Engineer: The starting design is a 92-residue minibinder against a phosphatidylinositol kinase from a Planctomycetota bacterium, possibly just one domain of it.

Target: MRRGRVLRRDREAGILEETTMGFRFTYTDDYLRDPTMPAISLTLPKRPGPYLATKLFPCFIALLAEGALAEIQCRTLRLDERDYFGRVLATCGGDVIGSLRVEALP

Starting binder: SLYHWGDIENEEDVKEYLEFRAEKLKKTDDEEEAEYLAYKILQALEYAIEFGIITKEKALEMLEALIKASDPNDIESKFLEMVLEYIKKIKQ

The two are predicted to dock like this:
Amino acid sequence: MRRGRVLRRDREAGILEETTMGFRFTYTDDYLRDPTMPAISLTLPKRPGPYLATKLFPCFIALLAEGALAEIQCRTLRLDERDYFGRVLATCGGDVIGSLRVEALP
Amino acid sequence: SLYHWGDIENEEDVKEYLEFRAEKLKKTDDEEEAEYLAYKILQALEYAIEFGIITKEKALEMLEALIKASDPNDIESKFLEMVLEYIKKIKQ
Repeated sequence: MRRGRVLRRDREAGILEETTMGFRFTYTDDYLRDPTMPAISLTLPKRPGPYLATKLFPCFIALLAEGALAEIQCRTLRLDERDYFGRVLATCGGDVIGSLRVEALP
Repeated sequence: SLYHWGDIENEEDVKEYLEFRAEKLKKTDDEEEAEYLAYKILQALEYAIEFGIITKEKALEMLEALIKASDPNDIESKFLEMVLEYIKKIKQ
């Protein structure tokens, strides 16, 4: 199953994973213990244990390009436009607007 | 042009981007769409603060203006207030 490392301002916040039922996000213990680091999402407060969803969490979908750039990326990288997680892993690991990014993991 | 990553260069660009997203947020009844738009606003503000385009205080002022212009019982106000509270908590 595909997975990515989620970083906020280049600090590892947690692991985002595709599951048979959808998606899972889990904060690292180090990130949870640091009171100076905010939650990565408006709707994913810092707590131990996993968040589970049948659809990719909106905070990651919002990282994706829109319009003409999205079309070019998907064509060039041979990505399915509806595979939002595949697009996140392929395009959201580097120079991304804001402080949140996702690095693909093997 | 408001869709391009590099188009935000100054405070007026930030204001224009926020108004664009907030206008869409005002028109939607779909909670998933509202959440998506709120994240776009958050990302633009975090970017602008990080690169010194606006101060945190200015970002809060812009958000408060949008909230004041919104219906407090609508989905728009709910999500804008969540963004406001998130921005308050970030350090420089």

How does it sit?

Analyst: Binder helix 2 lies across the target's S41–T43 loop and P58–L63 helix, with Y39 in the middle. Binder helix 4 covers target L42, while binder R21, E32 and E46 pair with target E66, K55 and R8, respectively. All structures and outcomes here are predictions, untested by experiment.

Engineer: What does E32L/K40D/E46W/Y47R do?

Analyst: The predicted effect is strongly negative, with no reliable pose. These helix 2 changes remove the acids pairing with target K55 and R8 and put aspartate beside target E66, probably spoiling the charge match.

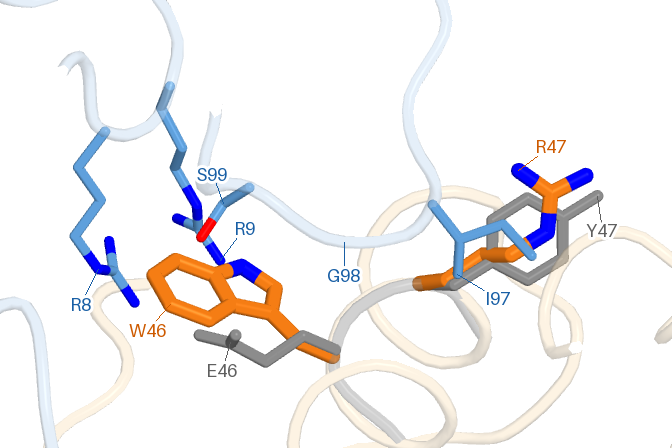
E46W/Y47R overlaid on the earlier pose near target R8 and I97, with old side chains gray, new ones orange and target residues blue. In every panel, a dashed line is a polar contact in that particular model; the text goes by what most predictions agree on, which may be fewer bonds.

Engineer: And H4N/Q43N/Y86R?

Analyst: That is computed to be highly unfavorable, and its placement is uncertain. Baseline Y86 hydrogen-bonds to target R8 and covers target L42. Arginine there might repel R8, though the changes aren't separated.

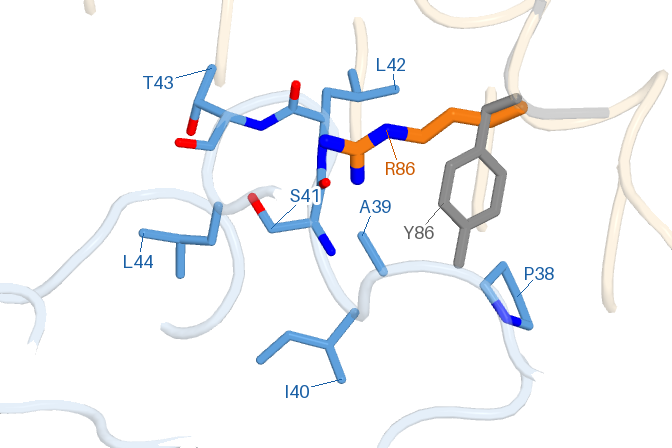
Y86R overlaid on the earlier pose, near target A39 and L42.

Engineer: What about R21L/E35L/Y39F/I90L?

Analyst: The predicted effect is very negative. No dependable pose emerges, but the mutant strips away the charge facing target E66 and polar groups that hydrogen-bond to target S41 and T43.

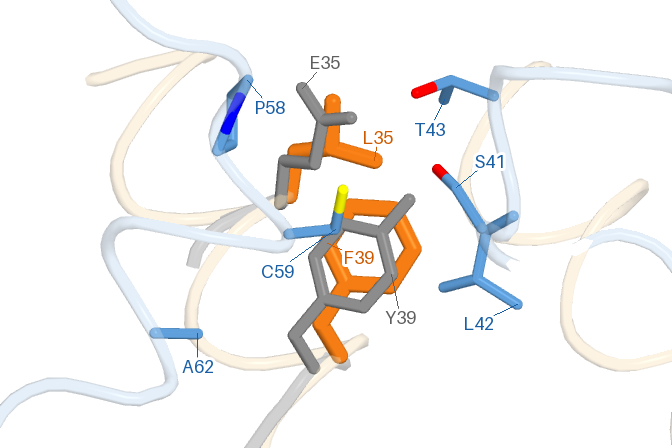
Y39F/E35L overlaid on the earlier pose, near target S41 and T43.

Engineer: How does L42Y/I90D/K91Q fare?

Analyst: It is computed to be unfavorable, without a settled pose. Binder L42 meets the target's own L42, where tyrosine may be too bulky. The other two positions, in the terminal loop, only graze the target in the baseline.

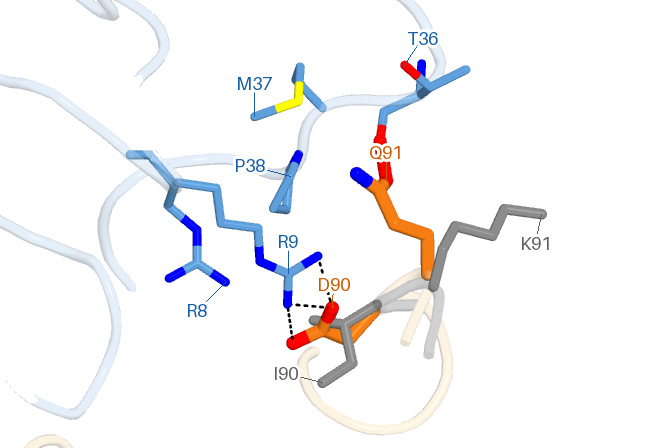
I90D/K91Q near target R8 and R9.

Engineer: And R21E/Y36M/L42A/Y86N?

Analyst: Here the predicted effect is strongly negative, and the docking is unresolved. Target E66 would face an acid and lose its hydrogen bond from binder Y36, while smaller side chains would cover less of target L42.

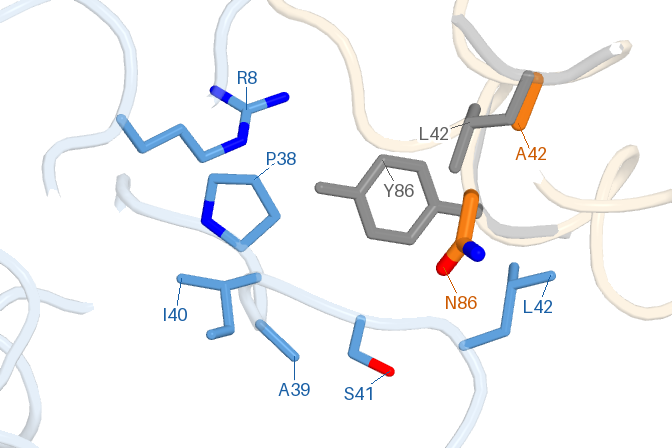
Y86N/L42A overlaid on the earlier pose, near target R8 and L42.

Engineer: What happens with E35D/V83M/K91E?

Analyst: The mutant is computed to be very unfavorable. Aspartate may fall short of target T43, and methionine may crowd target L42, but without a trustworthy pose these are guesses.

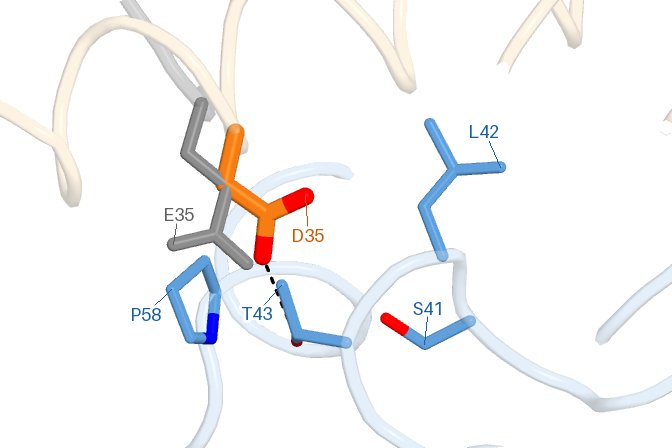
E35D near target T43 and P58.

Engineer: What of Y39W/Q43Y/E46R/K91R?

Analyst: Its predicted effect is sharply negative, leaving no clear placement. Larger rings may not fit around target A62, and E46R replaces the salt bridge to target R8 with like charges.

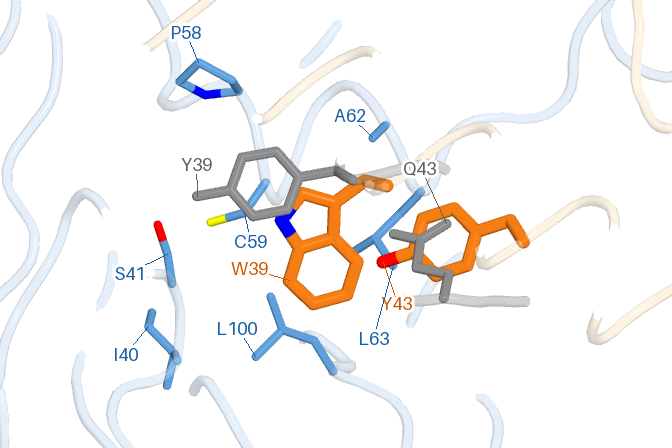
Y39W/Q43Y near target C59 and A62.

Engineer: And W5I/Y39H/Q43N/E57S?

Analyst: The predicted effect is strongly positive, making this the baseline. Binder H39 keeps hydrogen bonds to target S41 and the L42 backbone but gives up T43, P58 and A62. Binder N43 only brushes the target, I5 still meets target I97, and S57 makes no lasting contact. Salt bridges appear from binder K40 to target E66, and from binder E46 and E50 to target R9. Smaller central residues may let helix 2 settle better, though no change is isolated.

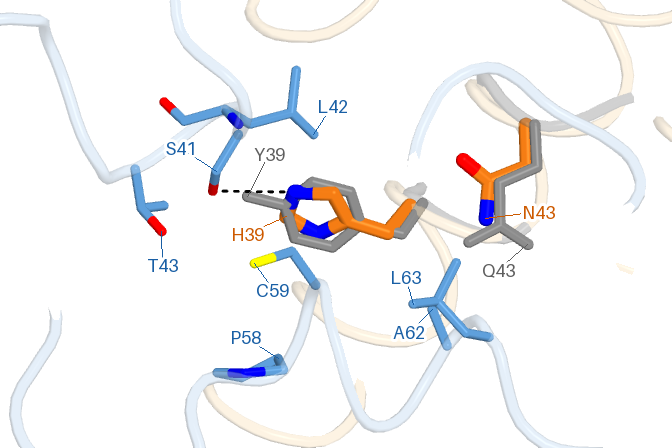
Y39H/Q43N near target S41, L42 and A62.

Engineer: From there, R21K/E35A/Y47L/I90G?

Analyst: That is computed to be about neutral, so the baseline stays. Lysine preserves the bridge to target E66. The binder loses position 35's hydrogen bond to target T43, E50's bridge and much of its contact with target I97. New contacts, including binder N43 bonding to the target's A62 backbone, may compensate.

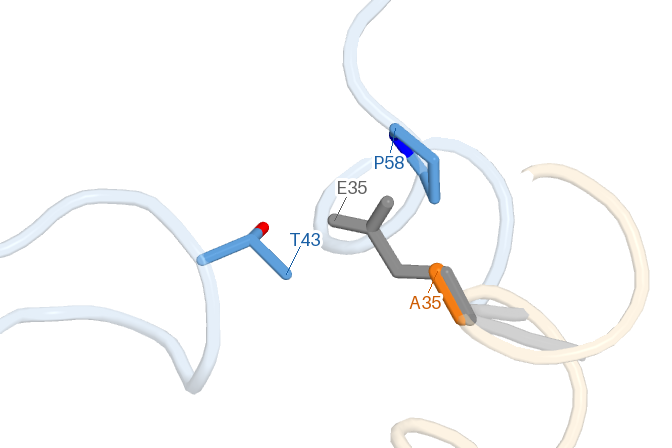
E35A near target T43 and P58.

Engineer: What about N43D/Y47F/V83Y?

Analyst: A large negative effect is predicted, with no credible pose. Aspartate could bury a charge near target A62, and tyrosine could crowd target L42, where binder V83 fits.

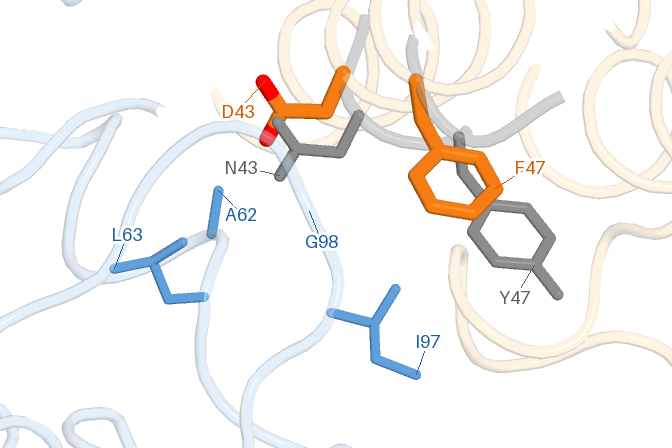
Y47F/N43D near target A62 and I97.

Engineer: And H4S/E32R/K40R/V83Y?

Analyst: This is computed to be strongly unfavorable. Binder R40 adds a backbone hydrogen bond to target I61, but R32 puts a like charge beside target K55, and S4 largely leaves target L69. Binder Y83 still touches target L42, while H39 loses it and Y36 loses its bond to target E66. The bulkier Y83 may be displacing the central contacts.

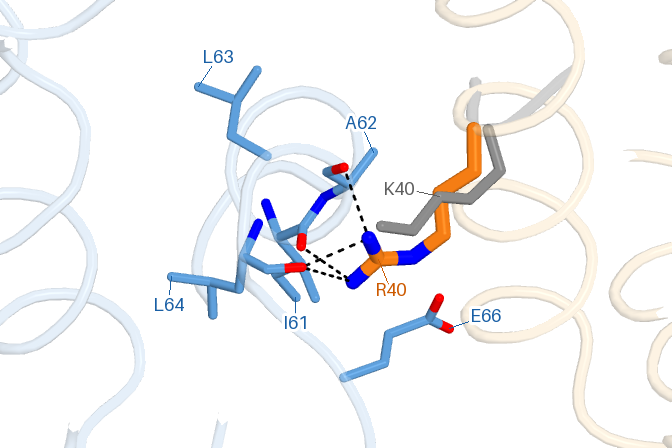
K40R near target I61, A62, L64 and E66.

Engineer: How about Y3V/H4N/K40R?

Analyst: The predicted effect is positive, and this becomes the baseline. In the binder's opening loop, V3 rests against target E66, and N4 trades contact with target L69 for a hydrogen bond to E66's backbone. Binder R40 keeps lysine's contacts, and N43 bonds to the target's A62 backbone. The gain plausibly comes from enclosing E66 more fully.

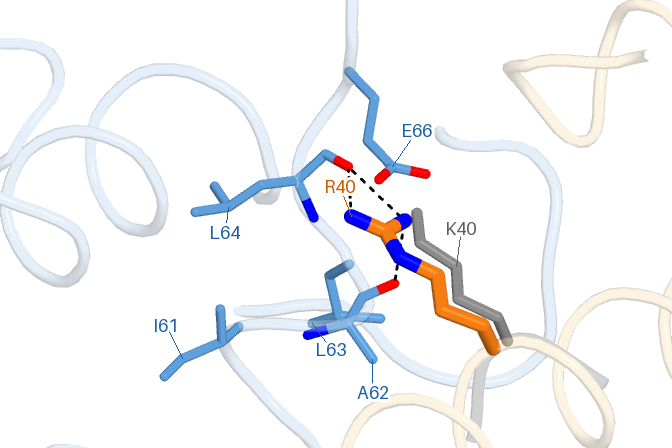
K40R near target A62, L64 and E66.

Engineer: What does V3E/E35L/F51R/Y86K do?

Analyst: It is computed to be highly unfavorable. Binder K86 still meets target L42 but loses the ring's contact with target P38 and its bond to the A39 backbone. Binder E3 loosens from target E66, perhaps through repulsion, and R51 has no stable partner. Binder L35 cannot bond to target T43, though the neutral E35A mutant also lacks that bond.

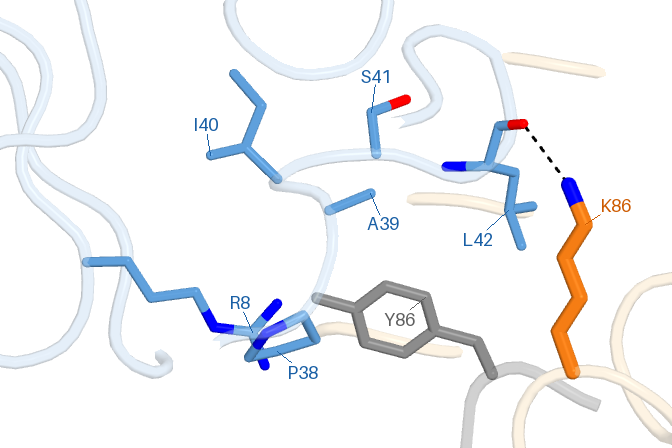
Y86K near target P38, A39 and L42.

Engineer: And N4H/A38N/R40V/M82F?

Analyst: The predicted effect is heavily negative. Binder V40 still touches target A62 but cannot supply arginine's backbone hydrogen bonds or salt bridge. Target E66 also loses its hold on binder positions 3, 4 and 21. That likely outweighs gains such as binder F82 reaching target S41.

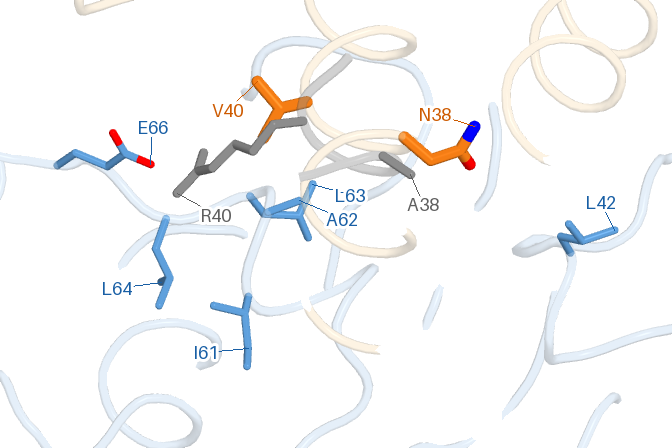
R40V/A38N near target L42, A62 and E66.

Engineer: What about V3L/N4D/Y36K/E50K?

Analyst: That is computed to be very unfavorable, with the pose in doubt. Y36K removes the ring lying against target I61 and A62, and E50K reverses the charge facing target R9. Either could contribute.

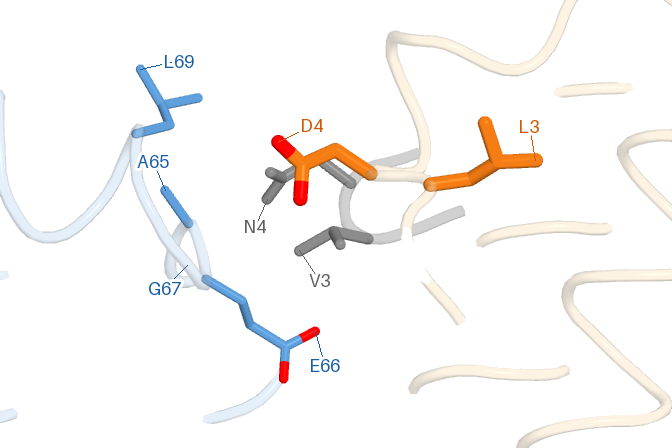
N4D/V3L overlaid on the earlier pose, near target E66 and L69.

Engineer: And H39Y/R40K/N43Y?

Analyst: Its predicted effect is negative. Binder Y39 regains its broad contacts, and Y43 bonds to the target's C59 backbone. Yet the salt bridges from position 40 to target E66 and from binder E46 to target R9 disappear. Large central rings may cost more at the edges than they add locally.

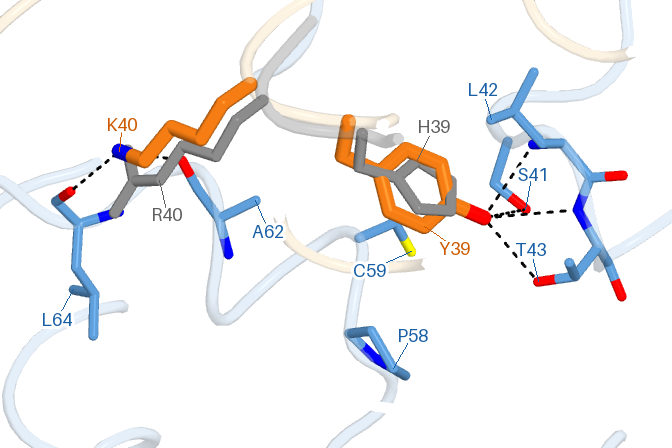
H39Y/R40K near target S41, C59 and A62.

Engineer: How does N4D/E32R/E35A compare?

Analyst: The predicted effect is essentially neutral, and the baseline stays. Hydrogen bonds to target T43 and the E66 backbone go, as does the bridge to target K55. Binder R32 sits beside that lysine but bonds to the target's L56 backbone. These baseline contacts seem dispensable, so E32R alone probably doesn't explain the earlier decline.

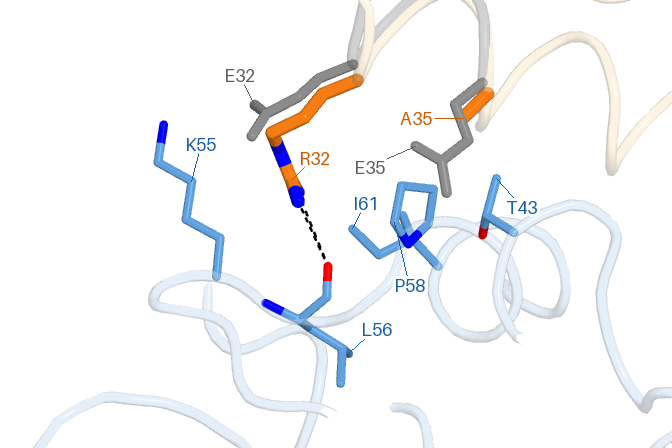
E32R/E35A near target T43, K55 and L56.

Engineer: And R21E/Y36A/E50K/F51V?

Analyst: The mutant is computed to be strongly unfavorable and cannot be placed reliably. It sets like charges against target E66 and R9, and alanine likely leaves a gap over target I61 and A62.

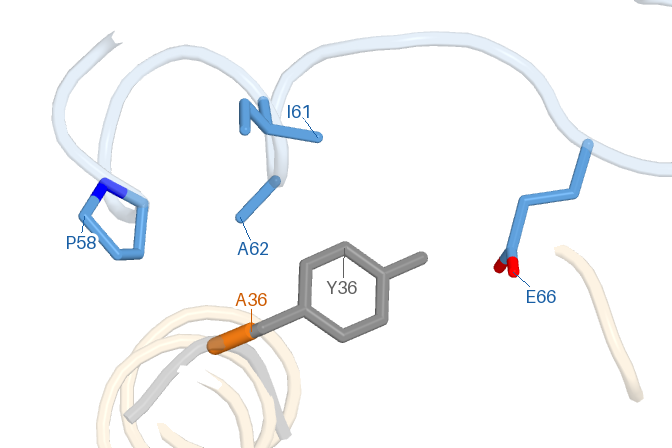
Y36A overlaid on the earlier pose, near target I61, A62 and E66.

Engineer: Which design comes out best overall?

Analyst: The one carrying Y3V/H4N/W5I/Y39H/K40R/Q43N/E57S. Its interface is confidently modelled, and is computed to be far more favorable than the start.

Final binder: SLVNIGDIENEEDVKEYLEFRAEKLKKTDDEEEAEYLAHRILNALEYAIEFGIITKSKALEMLEALIKASDPNDIESKFLEMVLEYIKKIKQ

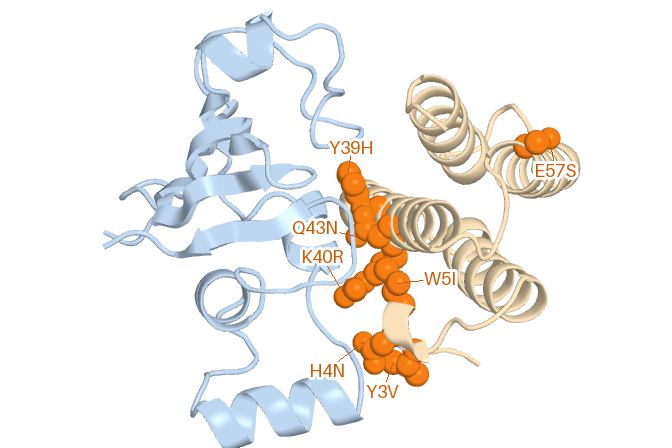
The final complex, with the target pale blue, the binder pale orange and side chains that differ from the start as orange spheres.

Engineer: What does this target want from a binder?

Analyst: The predictions favor compact polar residues at the center of binder helix 2: H39 for target S41 and L42, and N43 for the A62 backbone. Around target E66, they favor long basic side chains at binder 21 and 40, tyrosine at 36, and the V3/N4 loop. Acids at binder 46 and 50 suit target R8 and R9. Target L42 is best covered by binder L42, M82, V83 and Y86, with that ring also reaching target P38 and A39. Binder positions 32 and 35 look more tolerant.

The changes come in groups, so single-position preferences remain inferences. Still, the predictions favor avoiding acids at binder 21 and 40, positive charges at 46 and 50, extra bulk at 39, 43 and 83, and loss of the rings at 36 and 86.